Nanobody substitutions against the DNA polymerase III chi subunit

The site on the DNA polymerase III chi subunit, a HolC family protein from Francisellaceae, posed a problem of mixed chemistry. Tryptophan, phenylalanine and proline side chains lay among acidic residues and exposed backbone, so a binder had to cover greasy surface without stranding the polar groups beside it. Nothing was tested at the bench, and all structures and binding effects described here came from computation.

The target sequence, possibly a single domain, was: MKVSFRILNSNIDEELMNYITDFVVKGYSPEKRVAILADKTLAKHIDEKLWKDGEDIFIPHFCAINSTEYDKYPNVPVFITDNMFLVLDHDLLINITNLPVNIAKKAPKEIIEIVDQKENRLAVSRKKYVYYKQLGIQPKHEKG

The starting nanobody, of 112 residues, was: EVQLVESGGGLVQAGGSLRLSCVASGIIVSETIMAWYRQPPGNERDWVATIKDSSTYYADSVKGRFTVSRDNAKNTLYLQMNSLEPEDTATYYCWDMRSKIWGQGTLVTVSS

Backbone model:
């Protein structure tokens, strides 16, 4: 299981959103299951952006952020949710929440932690790094 | 209240065709993004096709065989399924992006 941190050079929320959606579009493959873990507000914005920005490349995706949706959602190449327990079976998990991914019981094949220059996200990223290190994982750092 | 009602499922031999209908109320089918999903017995609900404005998109497994369309006057979404294979056996669901409402499903069984 692989963990990497992608550190963006911006503290602007719109640039974070553009990075995430562009990353998902450029890496899209119908056989690869990608999950995006984000708080409700950010999850809604990512979902809306993927619906609006799809022109030549349509990406099937689904956003689950309430109890009805947690209980009934389809298998899609890109899954967006705020519920950490729904995203542990994916090939790639992109985490944009303030918590590390709890992998004690089950883990995705790869985790990418997205960090920007907002102070609270930087502070949280250091805590996430320590968490993964304590589990015996050697996180990589990659430029965004 | 949004309601989606699928119909047109049934038993068909491999190589055959079916047209599924999804009649909508509480939404206007031309003003939203709509999709078909299918759930094979004992499996997850998989994406089949999406219609967005004048564009249509298909899962690789159904490209060239299935066509999604809509009739705005009848407020109805269609899925034309041709050259059916046993692997197309599933309950087919209509879905609306704006309301996030699912239909009740219609069963398609394709025999050898």
């Amino acid at each position: 299981m692989k963990v990497s941190f992608r550190i963006l050079n911006s503290n602007i929320d719109e640039e974070l959103m553009n990075y995430i959606t562009d990353f998902v579009v450029k890496g899209y493959s119908p056989e690869k299951r990608v999950a995006i873990l984000a708080d409700k507000t950010l999850a809604k914005h990512i979902d809306e952006k993927l619906w609006k920005d799809g022109e030549d490349i349509f990406i099937p995706h689904f956003c689950a952020i309430n109890s009805t949706e947690y209980d009934k959602y389809p298998n899609v190449p890109v899954f967006i949710t705020d519920n950490m327990f729904l995203v542990l079976d994916h090939d790639l998990l992109i985490n944009i929440t303030n918590l590390p991914v709890n992998i004690a019981k089950k883990a995705p094949k790869e985790i990418i932690e997205i960090v920007d220059q907002k102070e609270n996200r930087l502070a949280v990223s250091r805590k996430k790094y320590v968490y993964y290190k304590q589990l015996g994982i050697q996180p990589k750092h990659e430029k965004g | 209240e949004v309601q989606l009602v699928e119909s047109g499922g049934g038993l068909v031999q491999a190589g055959g065709s079916l047209r599924l209908s999804c009649v909508a109320s509480g939404i206007i089918v031309s003003e939203t993004i709509m999709a078909w999903y299918r759930q094979p017995p004992g499996n997850e609900r998989d994406w089949v096709a999406t219609i967005k404005d004048s564009s249509t998109y298909y899962a690789d497994s159904v490209k060239g065989r299935f066509t999604v369309s809509r009739d705005n006057a009848k407020n109805t979404l269609y899925l034309q399924m041709n050259s059916l294979e046993p692997e197309d056996t599933a309950t087919y669901y209509c879905w609306d992006m704006r309301s996030k409402i699912w239909g009740q499903g219609t069963l398609v069984t394709v025999s050898s």

Numbering runs sequentially along each chain and follows no antibody scheme. Every substitution was made in the nanobody, and the residues it is said to touch belong to the target. Each mutant was built on and compared with the working design, the best one up to that point.

The first mutant had valine in place of Ile33 in CDR1 and glutamine in place of Lys100 in CDR3. Ile33 had rested on the target's Trp51, while Lys100 had formed a salt bridge with Glu69 and a hydrogen bond to the Cys63 backbone. The pair was predicted to impair binding severely. The nanobody docked differently, with Val33 still on Trp51 but Gln100 only grazing Asn75 and Val76. Losing both polar links may have freed it to shift.

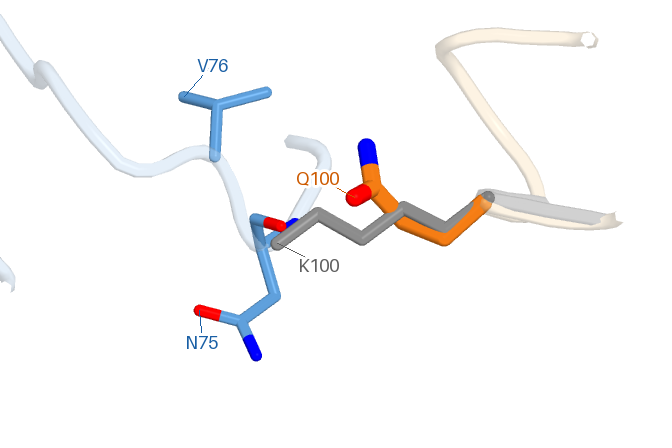
Glutamine in place of Lys100 near target Asn75 and Val76, with the old binder laid onto the new pose and the old side chain gray, the new one orange and the target blue. Dashes in these pictures mark polar contacts in a single prediction; the text follows the consensus of the predictions, so the two can differ.

Next came arginine in place of both Ile33, on Trp51, and Tyr57, a CDR2 residue lying against the target's Phe58. This was computed to be highly unfavorable. No reliable binding arrangement emerged, perhaps because two flexible, charged side chains substituted poorly for hydrophobic cover.

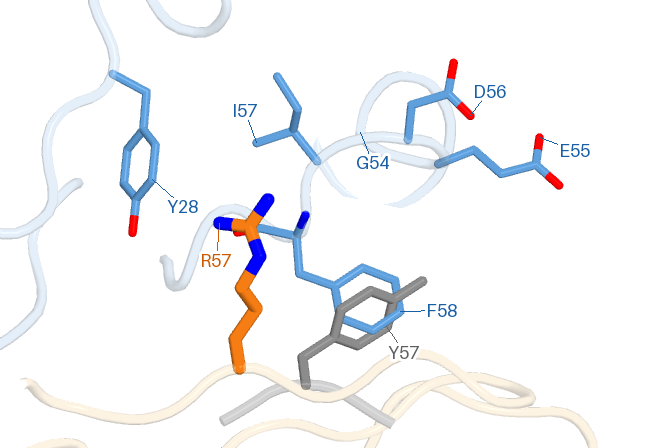
Arginine in place of Tyr57, with target Glu55, Asp56 and Phe58.

Serine in place of Thr50, another CDR2 contact of Phe58, was combined with methionine in place of Lys100, the partner of Glu69 and Cys63. Predicted binding was greatly impaired, and the complex could not be modelled with confidence. Methionine cannot reproduce lysine's polar bonds and serine lacks threonine's methyl group, so either could have mattered.

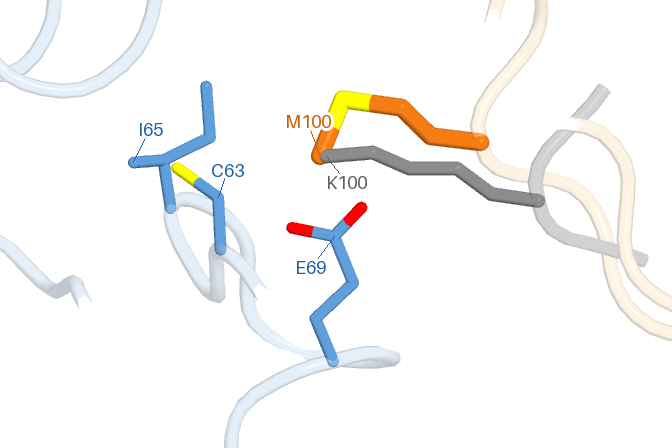
Methionine in place of Lys100, with target Cys63, Ile65 and Glu69.

Another mutant altered two contacts with Phe58, putting asparagine in place of Thr50 and serine in place of Tyr57. The computed effect was strongly unfavorable. Both new residues still touched Phe58, and the binder's Lys52 gained a hydrogen bond to the backbone of the target's own Lys52. Small polar groups probably covered the phenyl ring less well.

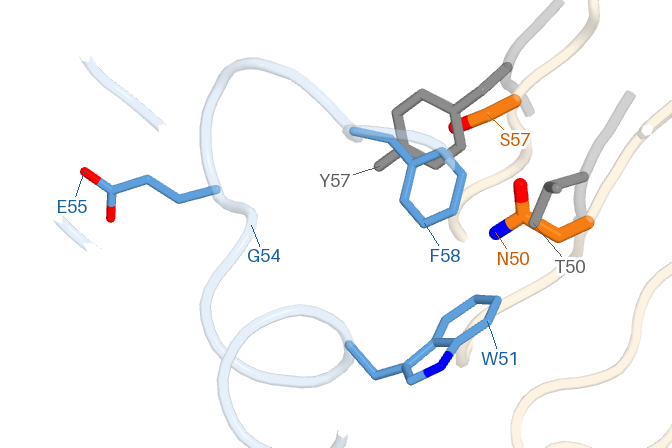
Asparagine in place of Thr50 and serine in place of Tyr57, with target Trp51 and Phe58.

In CDR3, lysine in place of Met97 came with tyrosine in place of Lys100. Met97 had touched Trp51, and Lys100 had engaged Glu69 and the Cys63 backbone. These substitutions were predicted to improve binding, and the mutant became the working design. Lys97 stayed on Trp51 and added a salt bridge to Glu48. Tyr100 gave up the salt bridge to Glu69 but still lay against that residue, bonded to Cys63 and reached Phe62. Each side chain offered a hydrocarbon body with a polar tip, a plausible match for this surface, though their contributions could not be separated.

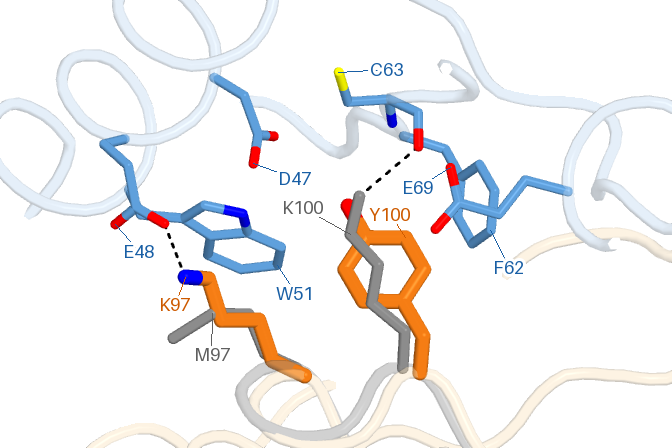
Lysine in place of Met97 and tyrosine in place of Lys100, with target Glu48, Trp51, Phe62, Cys63 and Glu69.

Leucine in place of Thr50 and phenylalanine in place of Tyr57 changed the same two neighbors of Phe58. Binding was predicted to be impaired. Both kept that contact and Leu50 also reached Trp51, so the contacts did not explain the decline.

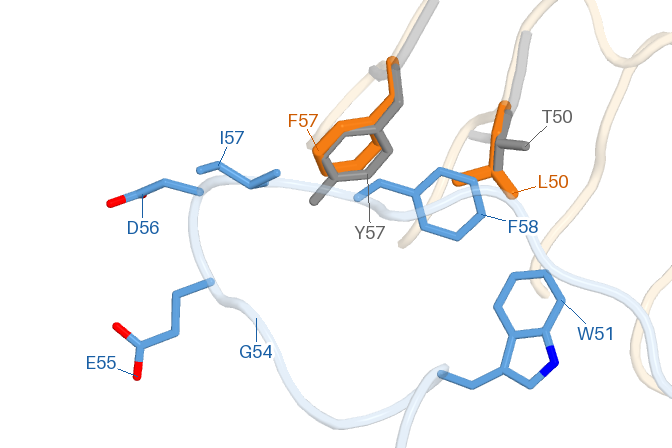
Leucine in place of Thr50 and phenylalanine in place of Tyr57, with target Trp51 and Phe58.

Asparagine in place of Tyr57, on Phe58, was then paired with phenylalanine in place of Tyr100, which had touched Phe62, Glu69 and Cys63. The result was computed to be very unfavorable. Asn57 touched Phe58 and bonded to its backbone, but Phe100 lost the bond to Cys63. The binder's Thr50 and Lys52 gained aromatic contacts, while its Trp47 left Phe58 and its Trp95 left Trp51. Removing a ring and a hydroxyl had apparently disturbed the wider fit.

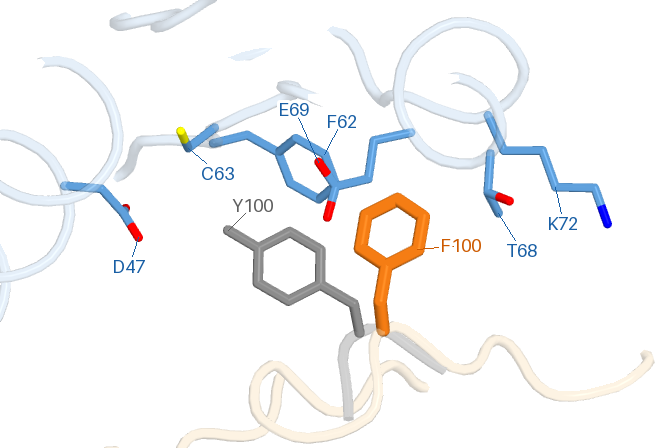
Phenylalanine in place of Tyr100, with target Phe62, Cys63 and Glu69.

Leucine in place of Thr50 returned, now with tryptophan in place of Tyr57, both originally against Phe58. The model found this unfavorable. Trp57 touched Phe58, and Leu50 again spanned Trp51 and Phe58. The shared leucine may have been too bulky, but it was never tried alone.

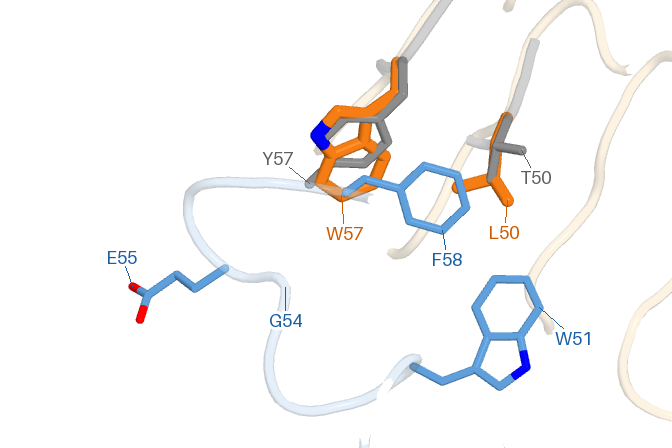
Leucine in place of Thr50 and tryptophan in place of Tyr57, with target Trp51 and Phe58.

The next mutant carried tyrosine in place of Ile33, on Trp51, and glycine in place of Ser55, a CDR2 residue with no consistent target contact. It was computed to be favorable and took over as the working design. Tyr33 lay against Trp51, and Gly55 remained out of contact. The binder's Thr50 reached Trp51, and its Lys52 settled on Trp51 and Phe58. Lys97 exchanged Glu48 for Asp47, and this design also showed hydrogen bonds from Tyr100 to Asp47 and from Tyr57 to the Glu55 backbone. The broader ring may have fitted Trp51 better, or glycine may have let CDR2 relax.

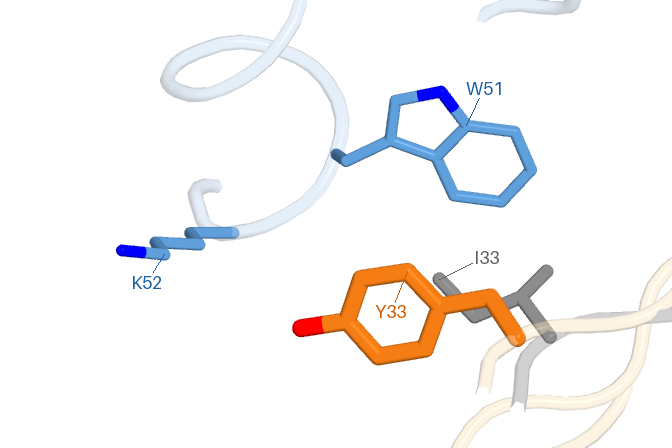
Tyrosine in place of Ile33, with target Trp51 and Lys52.

Valine in place of Tyr33 and methionine in place of Lys97 altered two contacts with Trp51, the lysine having also paired with Asp47. A large impairment of binding was predicted. Both still touched Trp51 and Tyr100 gained packing on Cys63, but the salt bridge vanished. The binder's Lys52 lost its aromatic packing, and its Trp102 left Lys72. Less cover and the missing charge were both plausible causes.

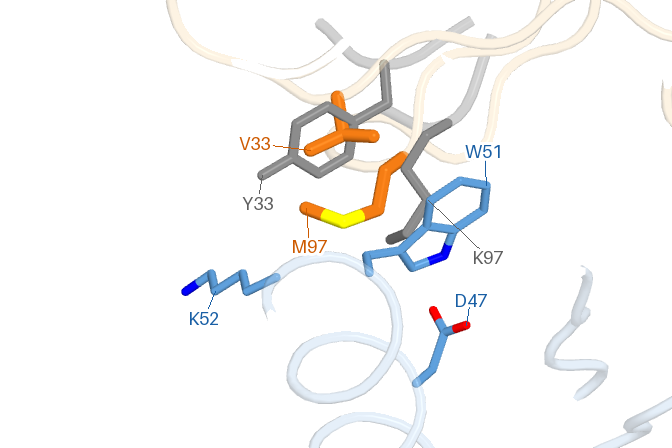
Valine in place of Tyr33 and methionine in place of Lys97, with target Asp47, Trp51 and Lys52.

Tryptophan in place of Tyr33, on Trp51, was tried with phenylalanine in place of Tyr57, which had touched Phe58 and bonded to the Glu55 backbone. Predicted binding was essentially unchanged, and the working design was kept. Trp33 touched the target's Trp51 and Lys52, while Phe57 lost the hydrogen bond but covered Ile57 and Phe58. Both positions seemed to tolerate another aromatic ring, although a gain could have masked a loss.

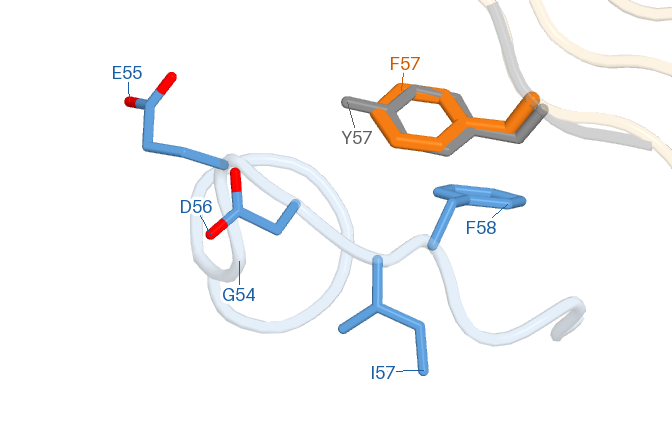
Phenylalanine in place of Tyr57, with target Glu55, Ile57 and Phe58.

Phenylalanine in place of the binder's Lys52, in CDR2, accompanied asparagine in place of Tyr100. The lysine had bonded to the Trp51 backbone and lain across Trp51 and Phe58; the tyrosine had linked Asp47, Phe62, Cys63 and Glu69. The computation rated this highly unfavorable. Phe52 made no lasting contact, and Asn100 held only Glu69. Tyr33 reached Phe58, but Thr50 and Trp95 left Trp51, and Trp102 left Lys72. Neither replacement appeared able to span its predecessor's partners.

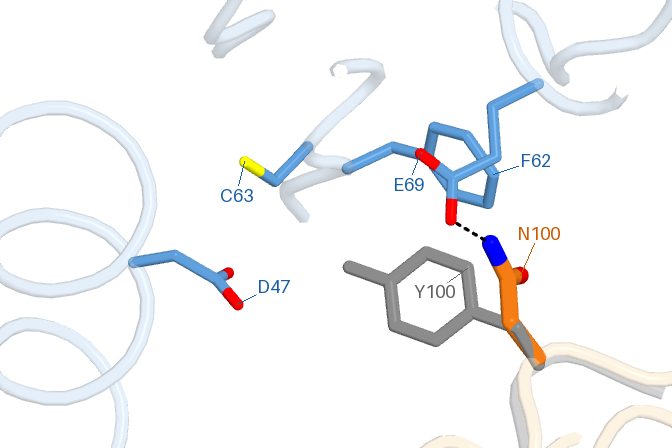
Asparagine in place of Tyr100, with target Asp47, Phe62, Cys63 and Glu69.

Serine in place of the binder's Lys52, on Trp51 and Phe58, came with phenylalanine in place of Tyr57, on Glu55 and Phe58. This was predicted to impair binding sharply. Ser52 fell out of contact and Phe57 kept only Phe58, although Lys97 gained a salt bridge to Glu48. Since Phe57 had been tolerated alongside Trp33, losing lysine's reach and backbone bond was the likelier cause.

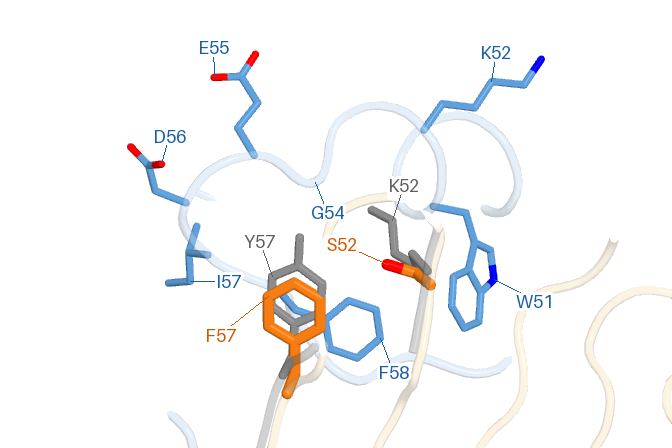
Serine in place of Lys52 and phenylalanine in place of Tyr57, with target Trp51, Glu55 and Phe58.

Tryptophan in place of Tyr33, on Trp51, was next combined with valine in place of Trp95, a CDR3 residue touching both Trp51 and Phe62. The outcome was computed to be severely unfavorable, and the model found no dependable placement. Trp33 had been accommodated before, so valine was probably too small to bridge the two target rings.

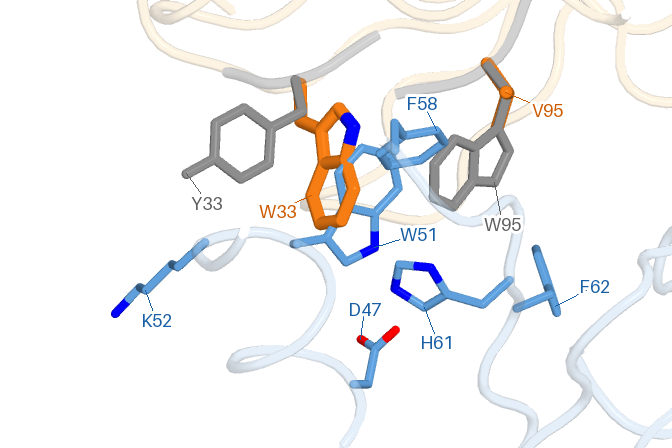
Tryptophan in place of Tyr33 and valine in place of Trp95, laid onto the earlier design's pose, with target Trp51 and Phe62.

Histidine in place of Tyr33, on Trp51, was joined by phenylalanine in place of Tyr100, whose contacts included hydrogen bonds to Asp47 and Cys63. The prediction was for impaired binding. His33 stayed on Trp51, Lys97 picked up Glu48, and Phe100 lay against Phe62, Cys63 and Glu69 without either hydrogen bond. The missing hydroxyl or the smaller ring at position 33 could have been responsible.

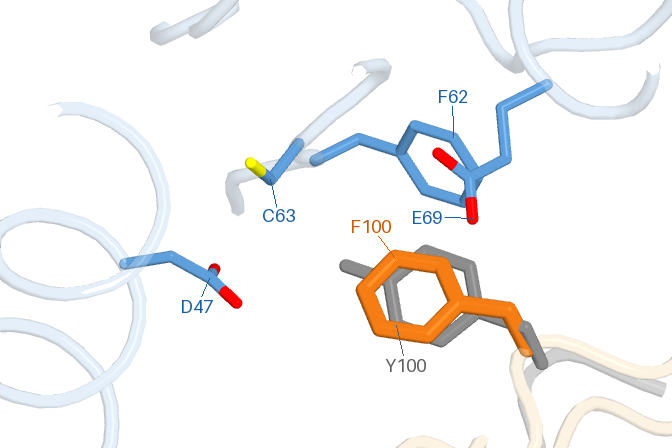
Phenylalanine in place of Tyr100, with target Asp47, Phe62, Cys63 and Glu69.

Tryptophan was put in place of both Tyr57 and Tyr100, which had combined packing with hydrogen bonds to Glu55 and to Asp47 and Cys63, respectively. This was computed to be unfavorable. Trp57 kept Phe58 and Trp100 touched Cys63 and Glu69, but those bonds disappeared, as did the contacts of position 100 with Phe62 and of Trp102 with Lys72. Larger rings apparently could not make up for the tyrosines' fit.

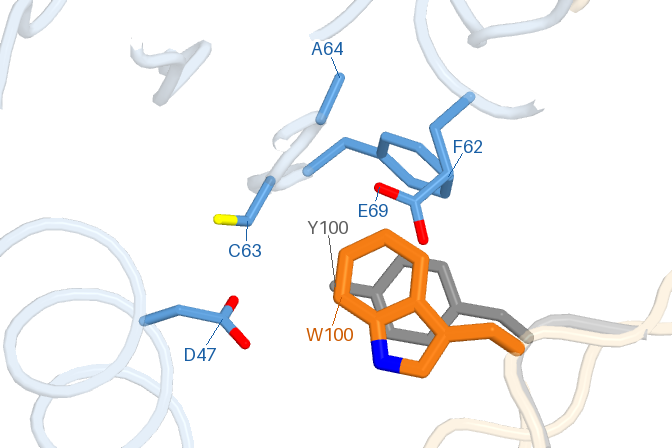
Tryptophan in place of Tyr100, with target Asp47, Phe62, Cys63 and Glu69.

Leucine in place of Tyr57, on Glu55 and Phe58, was paired with phenylalanine in place of Lys97, on Asp47 and Trp51. Binding was predicted to be heavily impaired, and the docking was too uncertain to assign contacts. Purely hydrophobic replacements may have left the target's polar groups unsatisfied.

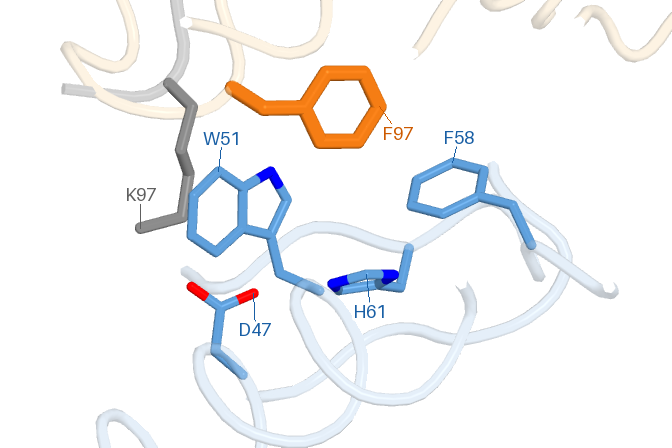
Phenylalanine in place of Lys97, with target Asp47 and Trp51.

The best design overall carried Tyr33, Gly55, Lys97 and Tyr100. It had a confidently modelled interface and was predicted to bind far better than the starting nanobody.

Its sequence was: EVQLVESGGGLVQAGGSLRLSCVASGIIVSETYMAWYRQPPGNERDWVATIKDSGTYYADSVKGRFTVSRDNAKNTLYLQMNSLEPEDTATYYCWDKRSYIWGQGTLVTVSS

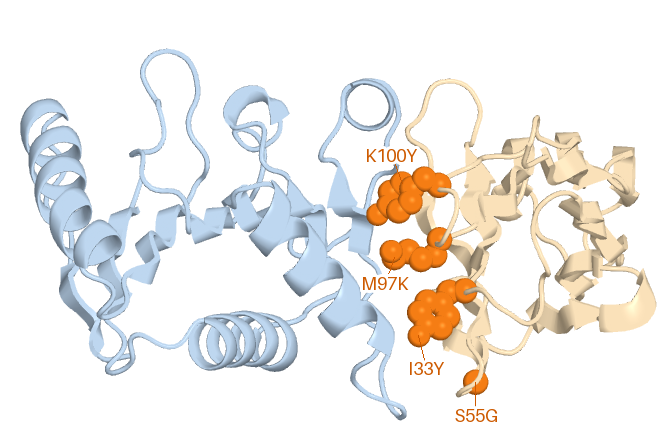
The whole final complex, with the target pale blue, the binder pale orange and the side chains that differ from the start as orange spheres.

The predictions favored broad cover of the target's Trp51, Phe58 and Phe62, with polar tips reaching the neighboring acids and backbone. On the binder, that meant tyrosine or tryptophan at 33, tyrosine or phenylalanine at 57, threonine at 50 and tryptophan at 95. It also meant lysine at 52 for the Trp51 backbone, lysine at 97 for Asp47 or Glu48, and tyrosine at 100 for Asp47, Phe62, Cys63 and Glu69. Gly55 came with an improvement but made no steady contact. The framework residues Tyr37, Glu44, Arg45, Asp46, Trp47 and Trp102 carried the rest of the interface, around the target's Phe58, Pro60, Phe62, Pro74 and Asn75, and were never varied.

Because substitutions always came in pairs, these preferences remained inferences. The predictions argued against shrinking the aromatic residues, removing either lysine or the Tyr100 hydroxyl, and enlarging position 50. Added hydrophobic bulk alone was not favored where it displaced a well-placed polar group.